Engineer: This site on a bacterial WYL domain-containing protein mixes nonpolar side chains with lysines, arginines and glutamates. A binder has to cover the greasy surface while leaving the charges with partners or water. Our starting point is a 64-residue minibinder.

Target: MKRIGEYYRETVMSLPKKERELREFEHISDELTIERDLFGWQLYSDKKYIECRSEEEARYLRVFFSMGLNEIYVPKNDEYLKSILPELEKLKKRTDEIIDDYLYGILSRKKRAQIRHAVYMEITAQET

Starting binder: QGLKDLTPEERKVFEELEALFKKHGLPYEEVIQPQIDEVFKDDEIFFGTLENVLEAMKKVLNSQ

A model of the two together, with the target as the first chain:
Amino acid sequence: MKRIGEYYRETVMSLPKKERELREFEHISDELTIERDLFGWQLYSDKKYIECRSEEEARYLRVFFSMGLNEIYVPKNDEYLKSILPELEKLKKRTDEIIDDYLYGILSRKKRAQIRHAVYMEITAQET
Amino acid sequence: QGLKDLTPEERKVFEELEALFKKHGLPYEEVIQPQIDEVFKDDEIFFGTLENVLEAMKKVLNSQ
């Protein structure tokens, strides 16, 4: 069975350090939007944004930053990033559906946030 | 399709989820029963994700 943290470890943290890059984005809102302008792709959190090298990088960063992370490693190779992104988005969508759709109305927002944080801890704390 | 078509591993996850719901007074059948058909449509990653959330729920609900 696949989990988002396992998939991240197997596909990104398994890469040599020279083949992955730490991306940081200090943000308050976990509601993130992807915008395109003359200069490329941006990932917005409220009024703040970061530049992304492609739509795929913006989508990748949105997966993890919308979970409340402020940093995550991303593969440097664009074709590799494209190859792993669909599975990451499916895993994120399933996580959101279970926490926010299935548990909505029976667990408080605080409880659902605590559960989401516990899932988040699997992604990052075990990766250090 | 229904719960009877689940593998033993998949059935155990739902049994543990039901037990957790009962322990904490949560409405298992009202929440989970409507979602069963979605499980069978996209189950290749669904059970891994469900087990991940179940373990997180145990930590949060049983520690409080």

How do they fit together?

Analyst: Every structure and outcome here is a model's prediction rather than a measurement. Binder helix 3 lies along the target's helices, meeting I98, I99 and I115. Helix 2 rests against target Y102, while helix 1 and the following loop cover target I106 and L107.

Engineer: With that as the baseline, what does E38V in binder helix 2 do?

Analyst: Predicted affinity decreases sharply. E38 only grazes target Y102, yet the mutant cannot be placed reliably on the target. That light contact does not explain the loss, though valine's poor fit to helices may contribute.

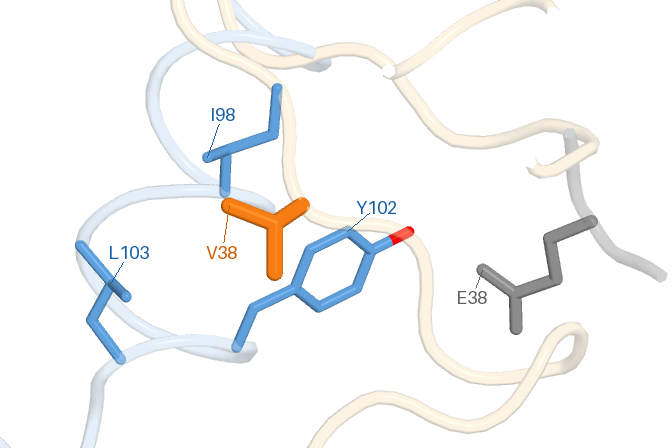
E38V is overlaid on the baseline pose near target I98, Y102 and L103, with the old side chain gray, the new one orange and target residues blue. In every panel, a dashed line is a polar contact in that particular model; the discussion ignores those that don't recur across predictions.

Engineer: What about I45Y and T49A together, in helix 3?

Analyst: This mutant outperforms in silico and becomes the baseline. Y45 keeps isoleucine's contacts with target E87, K90 and L91 but leaves R94. The smaller A49 retains target R94 and T95 but loses I98. Binder D43 replaces D42 in a salt bridge to target R94, and binder Q35 gains a hydrogen bond to target Y102. The helix may seat better, but neither mutation can take sole credit.

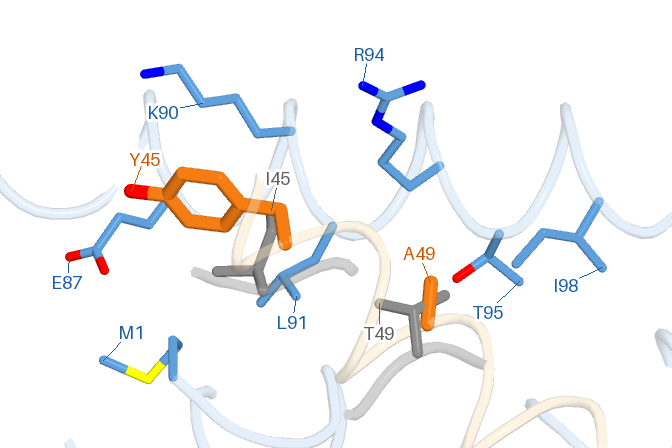
I45Y and T49A are shown with target E87, K90, L91, R94, T95 and I98.

Engineer: And L26T, in the loop after helix 1?

Analyst: It is inferior by the score, so leucine stays. L26 lies against target L107, whereas the shorter, more polar threonine meets I106. Binder I32 gains contact with target I106 as binder P27 loses it, and target Y102 loses its packing with binder V31 and its hydrogen bond to binder Q35. Leucine's reach probably helps position the loop.

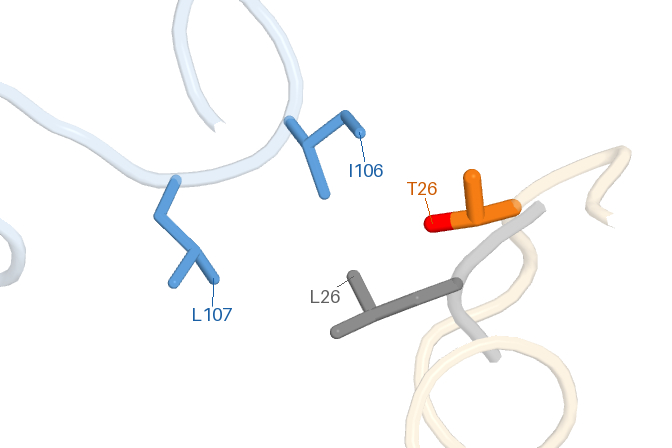
L26T appears beside target I106 and L107.

Engineer: How does D43V fare, in the loop before helix 3?

Analyst: Predicted affinity is far lower, and the mutation is dropped. Valine cannot replace aspartate's salt bridge to target R94, and no dependable bound arrangement emerges. That charge pair plausibly anchors the loop.

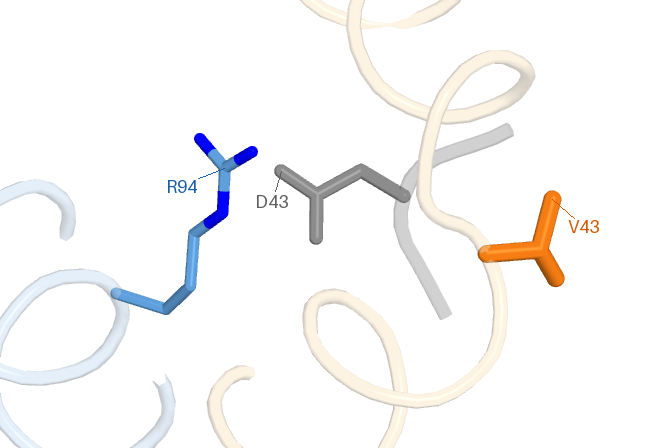
D43V is shown with target R94.

Engineer: What happens with Q35L, in helix 2?

Analyst: Predicted affinity increases, and L35 joins the baseline. Leucine gives up glutamine's hydrogen bond to target Y102 but still presses against that residue. Binder P34 replaces V31 against the same tyrosine, and binder E51 reaches target M1. A nonpolar neighbor seems to suit the aromatic ring better here, perhaps because it costs less to remove from water.

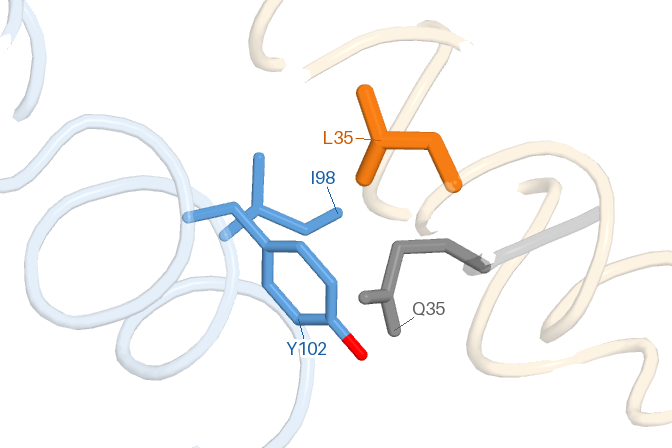
Q35L appears with target I98 and Y102.

Engineer: Does E9N, in helix 1, change anything?

Analyst: Predicted affinity is about the same, so the baseline stands. Glutamate only brushes target M1 and asparagine has no lasting partner, so there is apparently little to lose.

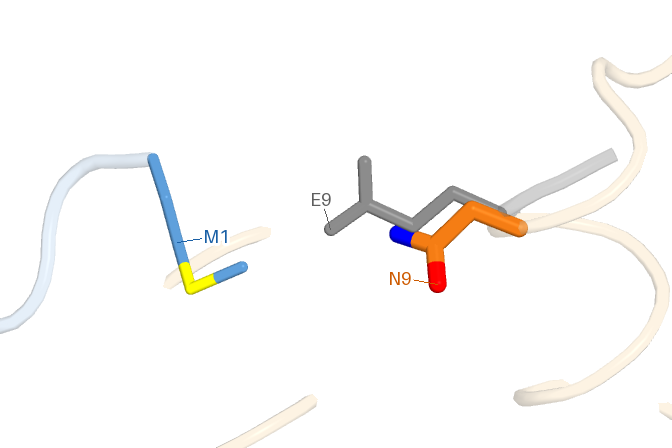
E9N is shown with target M1.

Engineer: What about Y45I with E51Q, both in helix 3?

Analyst: The pair is level by the score and is not kept. I45 still meets target E87, K90 and L91, without the hydrogen bond that tyrosine makes to E87 in this baseline. Q51 touches target M1 as glutamate does. The hydrogen bond looks dispensable, although the two mutations could offset each other.

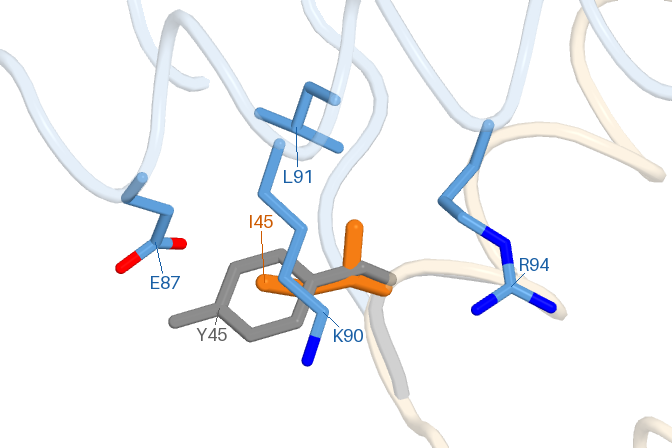
Y45I is drawn with target E87, K90, L91 and R94.

Engineer: And E44L, at the start of helix 3?

Analyst: It performs comparably in silico, and E44 stays. Glutamate makes only glancing contact with target K2, and leucine finds no stable contact, so its nonpolar surface seems to go unused.

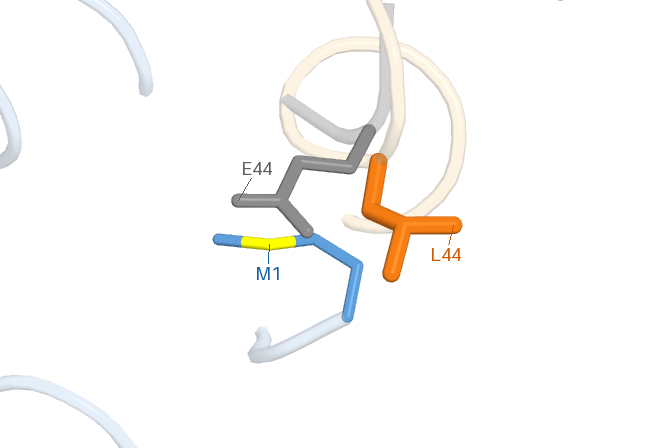
E44L appears with target M1.

Engineer: How do N52Y and A56F do, farther along helix 3?

Analyst: Together they underperform in silico, and neither is kept. N52 contacts target R3 and hydrogen-bonds to target E122; tyrosine keeps both and adds I4 and V119. A56 meets target I115, A118 and V119, while phenylalanine trades I115 for E122. Binder E55 gains a salt bridge to target R3, but binder A49 loses target T95 and binder E51 loses target M1. The added bulk may shift the helix.

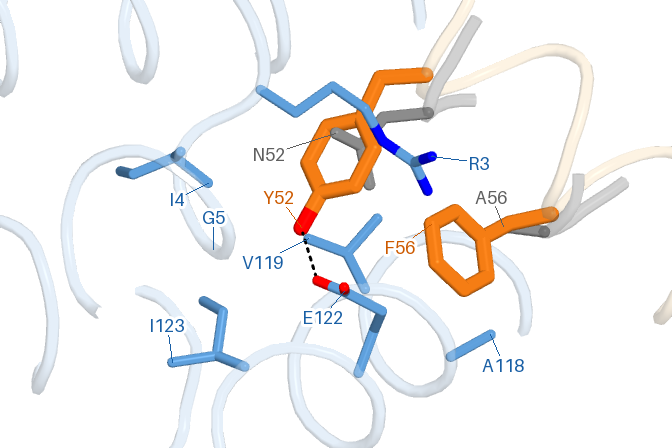
N52Y and A56F are shown among target R3, I4, A118, V119 and E122.

Engineer: What does a charge reversal, E9K, do in helix 1?

Analyst: Predicted affinity is essentially unchanged, as is the baseline. Lysine skims target M1 just as glutamate does, suggesting that charge matters little at this edge.

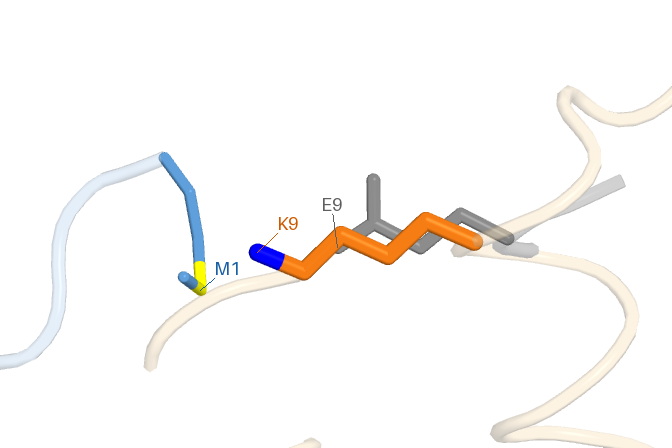
E9K is drawn with target M1.

Engineer: And P34F with E38M, in helix 2?

Analyst: That mutant is far inferior by the score and is discarded. In the baseline both residues rest against target Y102, and E38 also hydrogen-bonds to it. The mutant has no trustworthy placement. Losing the carboxylate would fit the E38V result, but replacing a compact proline with phenylalanine could also be responsible.

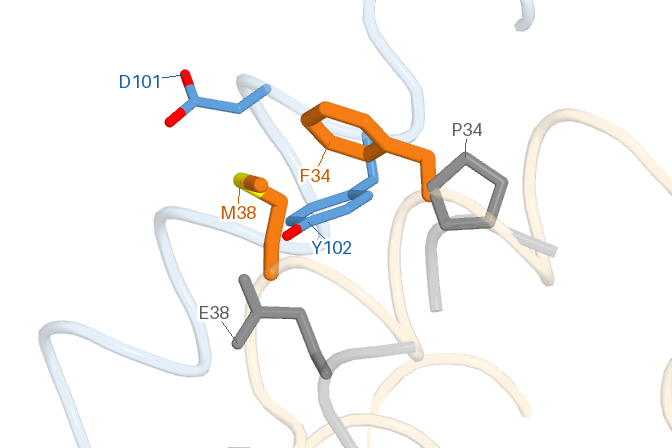
P34F and E38M are overlaid on the baseline pose beside target D101 and Y102.

Engineer: What comes of G48A, in helix 3?

Analyst: Predicted affinity is higher, making this the new baseline. Glycine scarcely reaches target K2 and R3, whereas alanine settles against target M1. Binder E44 and Y45 also gain contact with that methionine, while binder E51 loses it. The methyl group probably fills a small space, and it may steady the helix too.

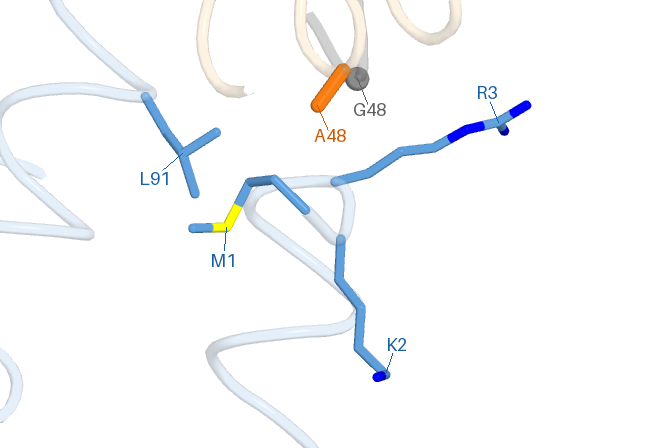
G48A appears with target M1, K2, R3 and L91.

Engineer: How about V60W, near the end of helix 3?

Analyst: Predicted affinity decreases, so valine remains. V60 fits against target Q114 and I115. Tryptophan contacts target K111 and Q114, hydrogen-bonding to the latter, but leaves I115. Binder M57 also loses target L103, and binder L61 loses target K111. The large ring appears to disrupt its neighbors' packing.

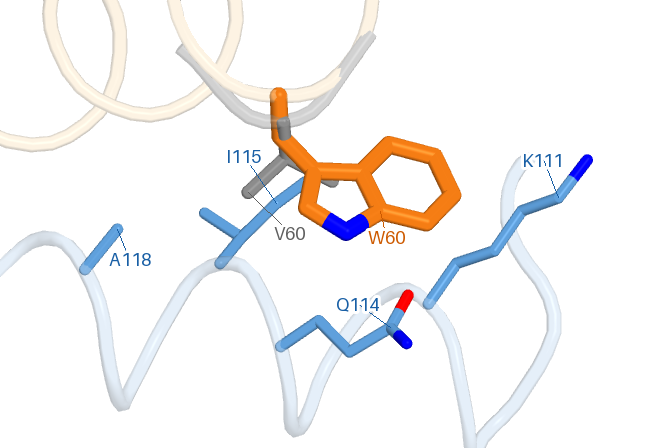
V60W is shown with target K111, Q114, I115 and A118.

Engineer: What does E30K do in helix 2?

Analyst: It roughly ties in silico and is not adopted. Neither side chain has a persistent target contact, which likely explains the tolerance.

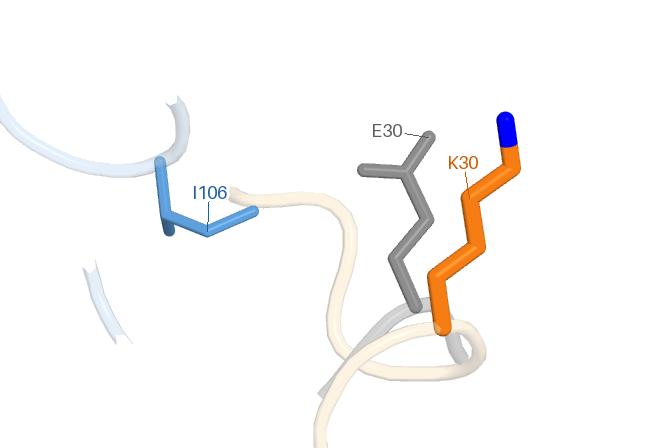
E30K is drawn with target I106.

Engineer: And E44Q, back in helix 3?

Analyst: Predicted affinity holds steady, and the baseline keeps E44. Glutamine preserves the contact with target M1, so the charge seems unnecessary.

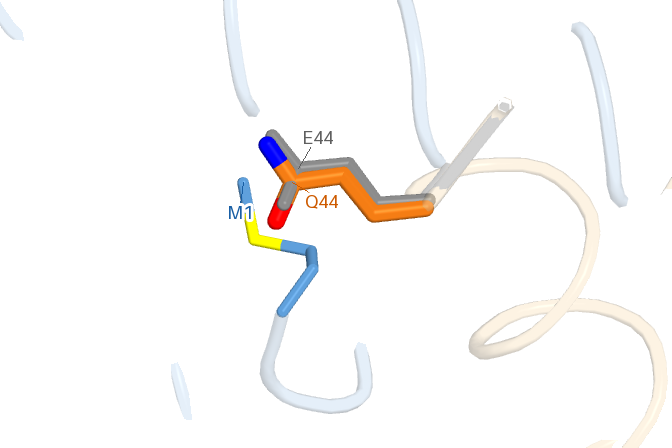
E44Q appears beside target M1.

Engineer: What about E44I at the same position?

Analyst: It is about equal by the score and is not carried forward. Isoleucine also lies against target M1, a contact that apparently accepts polar and nonpolar side chains alike.

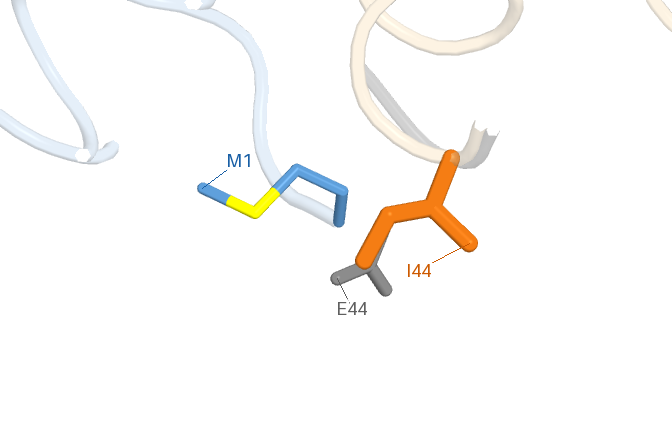
E44I is shown beside target M1.

Engineer: How does N52Y fare alone in helix 3?

Analyst: It underperforms heavily in silico, so N52 stays. Here asparagine contacts target R3. Tyrosine adds target I4, V119 and E122, with hydrogen bonds to E122 and the V119 backbone. Binder E38 gains target R94, while binder Y45 loses target M1. The added contacts do not explain the drop, though crowding near the target's N-terminus might. A56F is not needed for a loss, but its own effect remains unresolved.

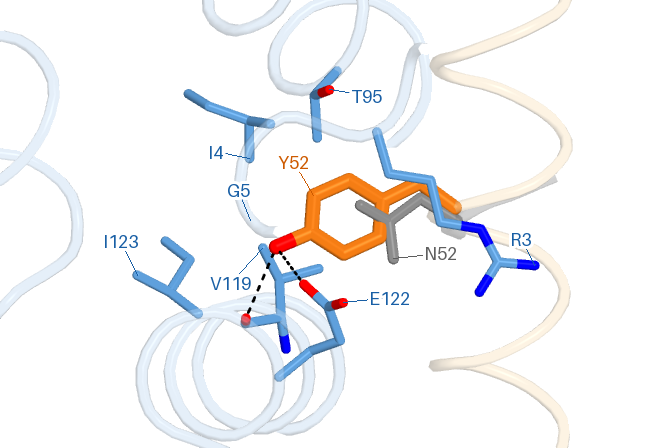
N52Y appears among target R3, I4, T95, V119 and E122.

Engineer: Which design is best overall?

Analyst: The one carrying Q35L, I45Y, G48A and T49A. It is far superior to the start by the score, and its interface is confidently predicted.

Final binder: QGLKDLTPEERKVFEELEALFKKHGLPYEEVIQPLIDEVFKDDEYFFAALENVLEAMKKVLNSQ

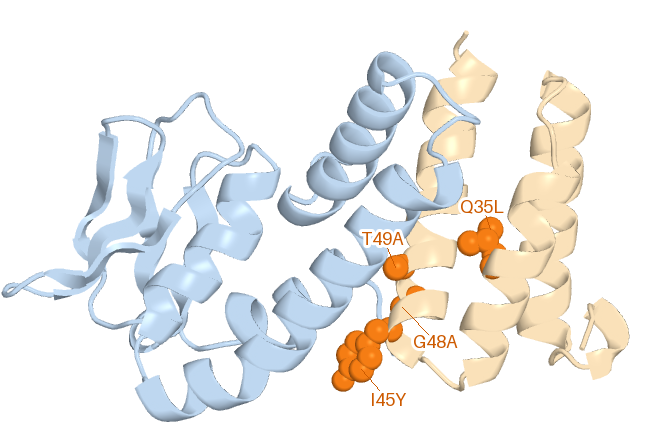
The final complex shows the target in pale blue and the binder in pale orange, with Q35L, I45Y, G48A and T49A as orange spheres.

Engineer: So what does this target want from a binder?

Analyst: The predictions favor a nonpolar face on helix 3, with binder F46, L50, V53, M57 and V60 covering target I98, I99, L103 and I115, although only V60 is varied here. They favor leucine at binder 26 against target L107, leucine at 35 against target Y102, and alanine at 48 against target M1. Binder Y45 and A49 help as a pair, though the tyrosine looks replaceable.

They also favor keeping two acids, binder D43 and E38. Both pair with target R94 in the final model, and E38 also hydrogen-bonds to target Y102. Binder positions 9, 30 and 44 tolerate the substitutions tried. The changes to avoid are replacing those two acids with nonpolar residues, trading L26 for a small polar one, and putting large aromatics at 52 or 60, where predicted affinity falls despite new hydrogen bonds.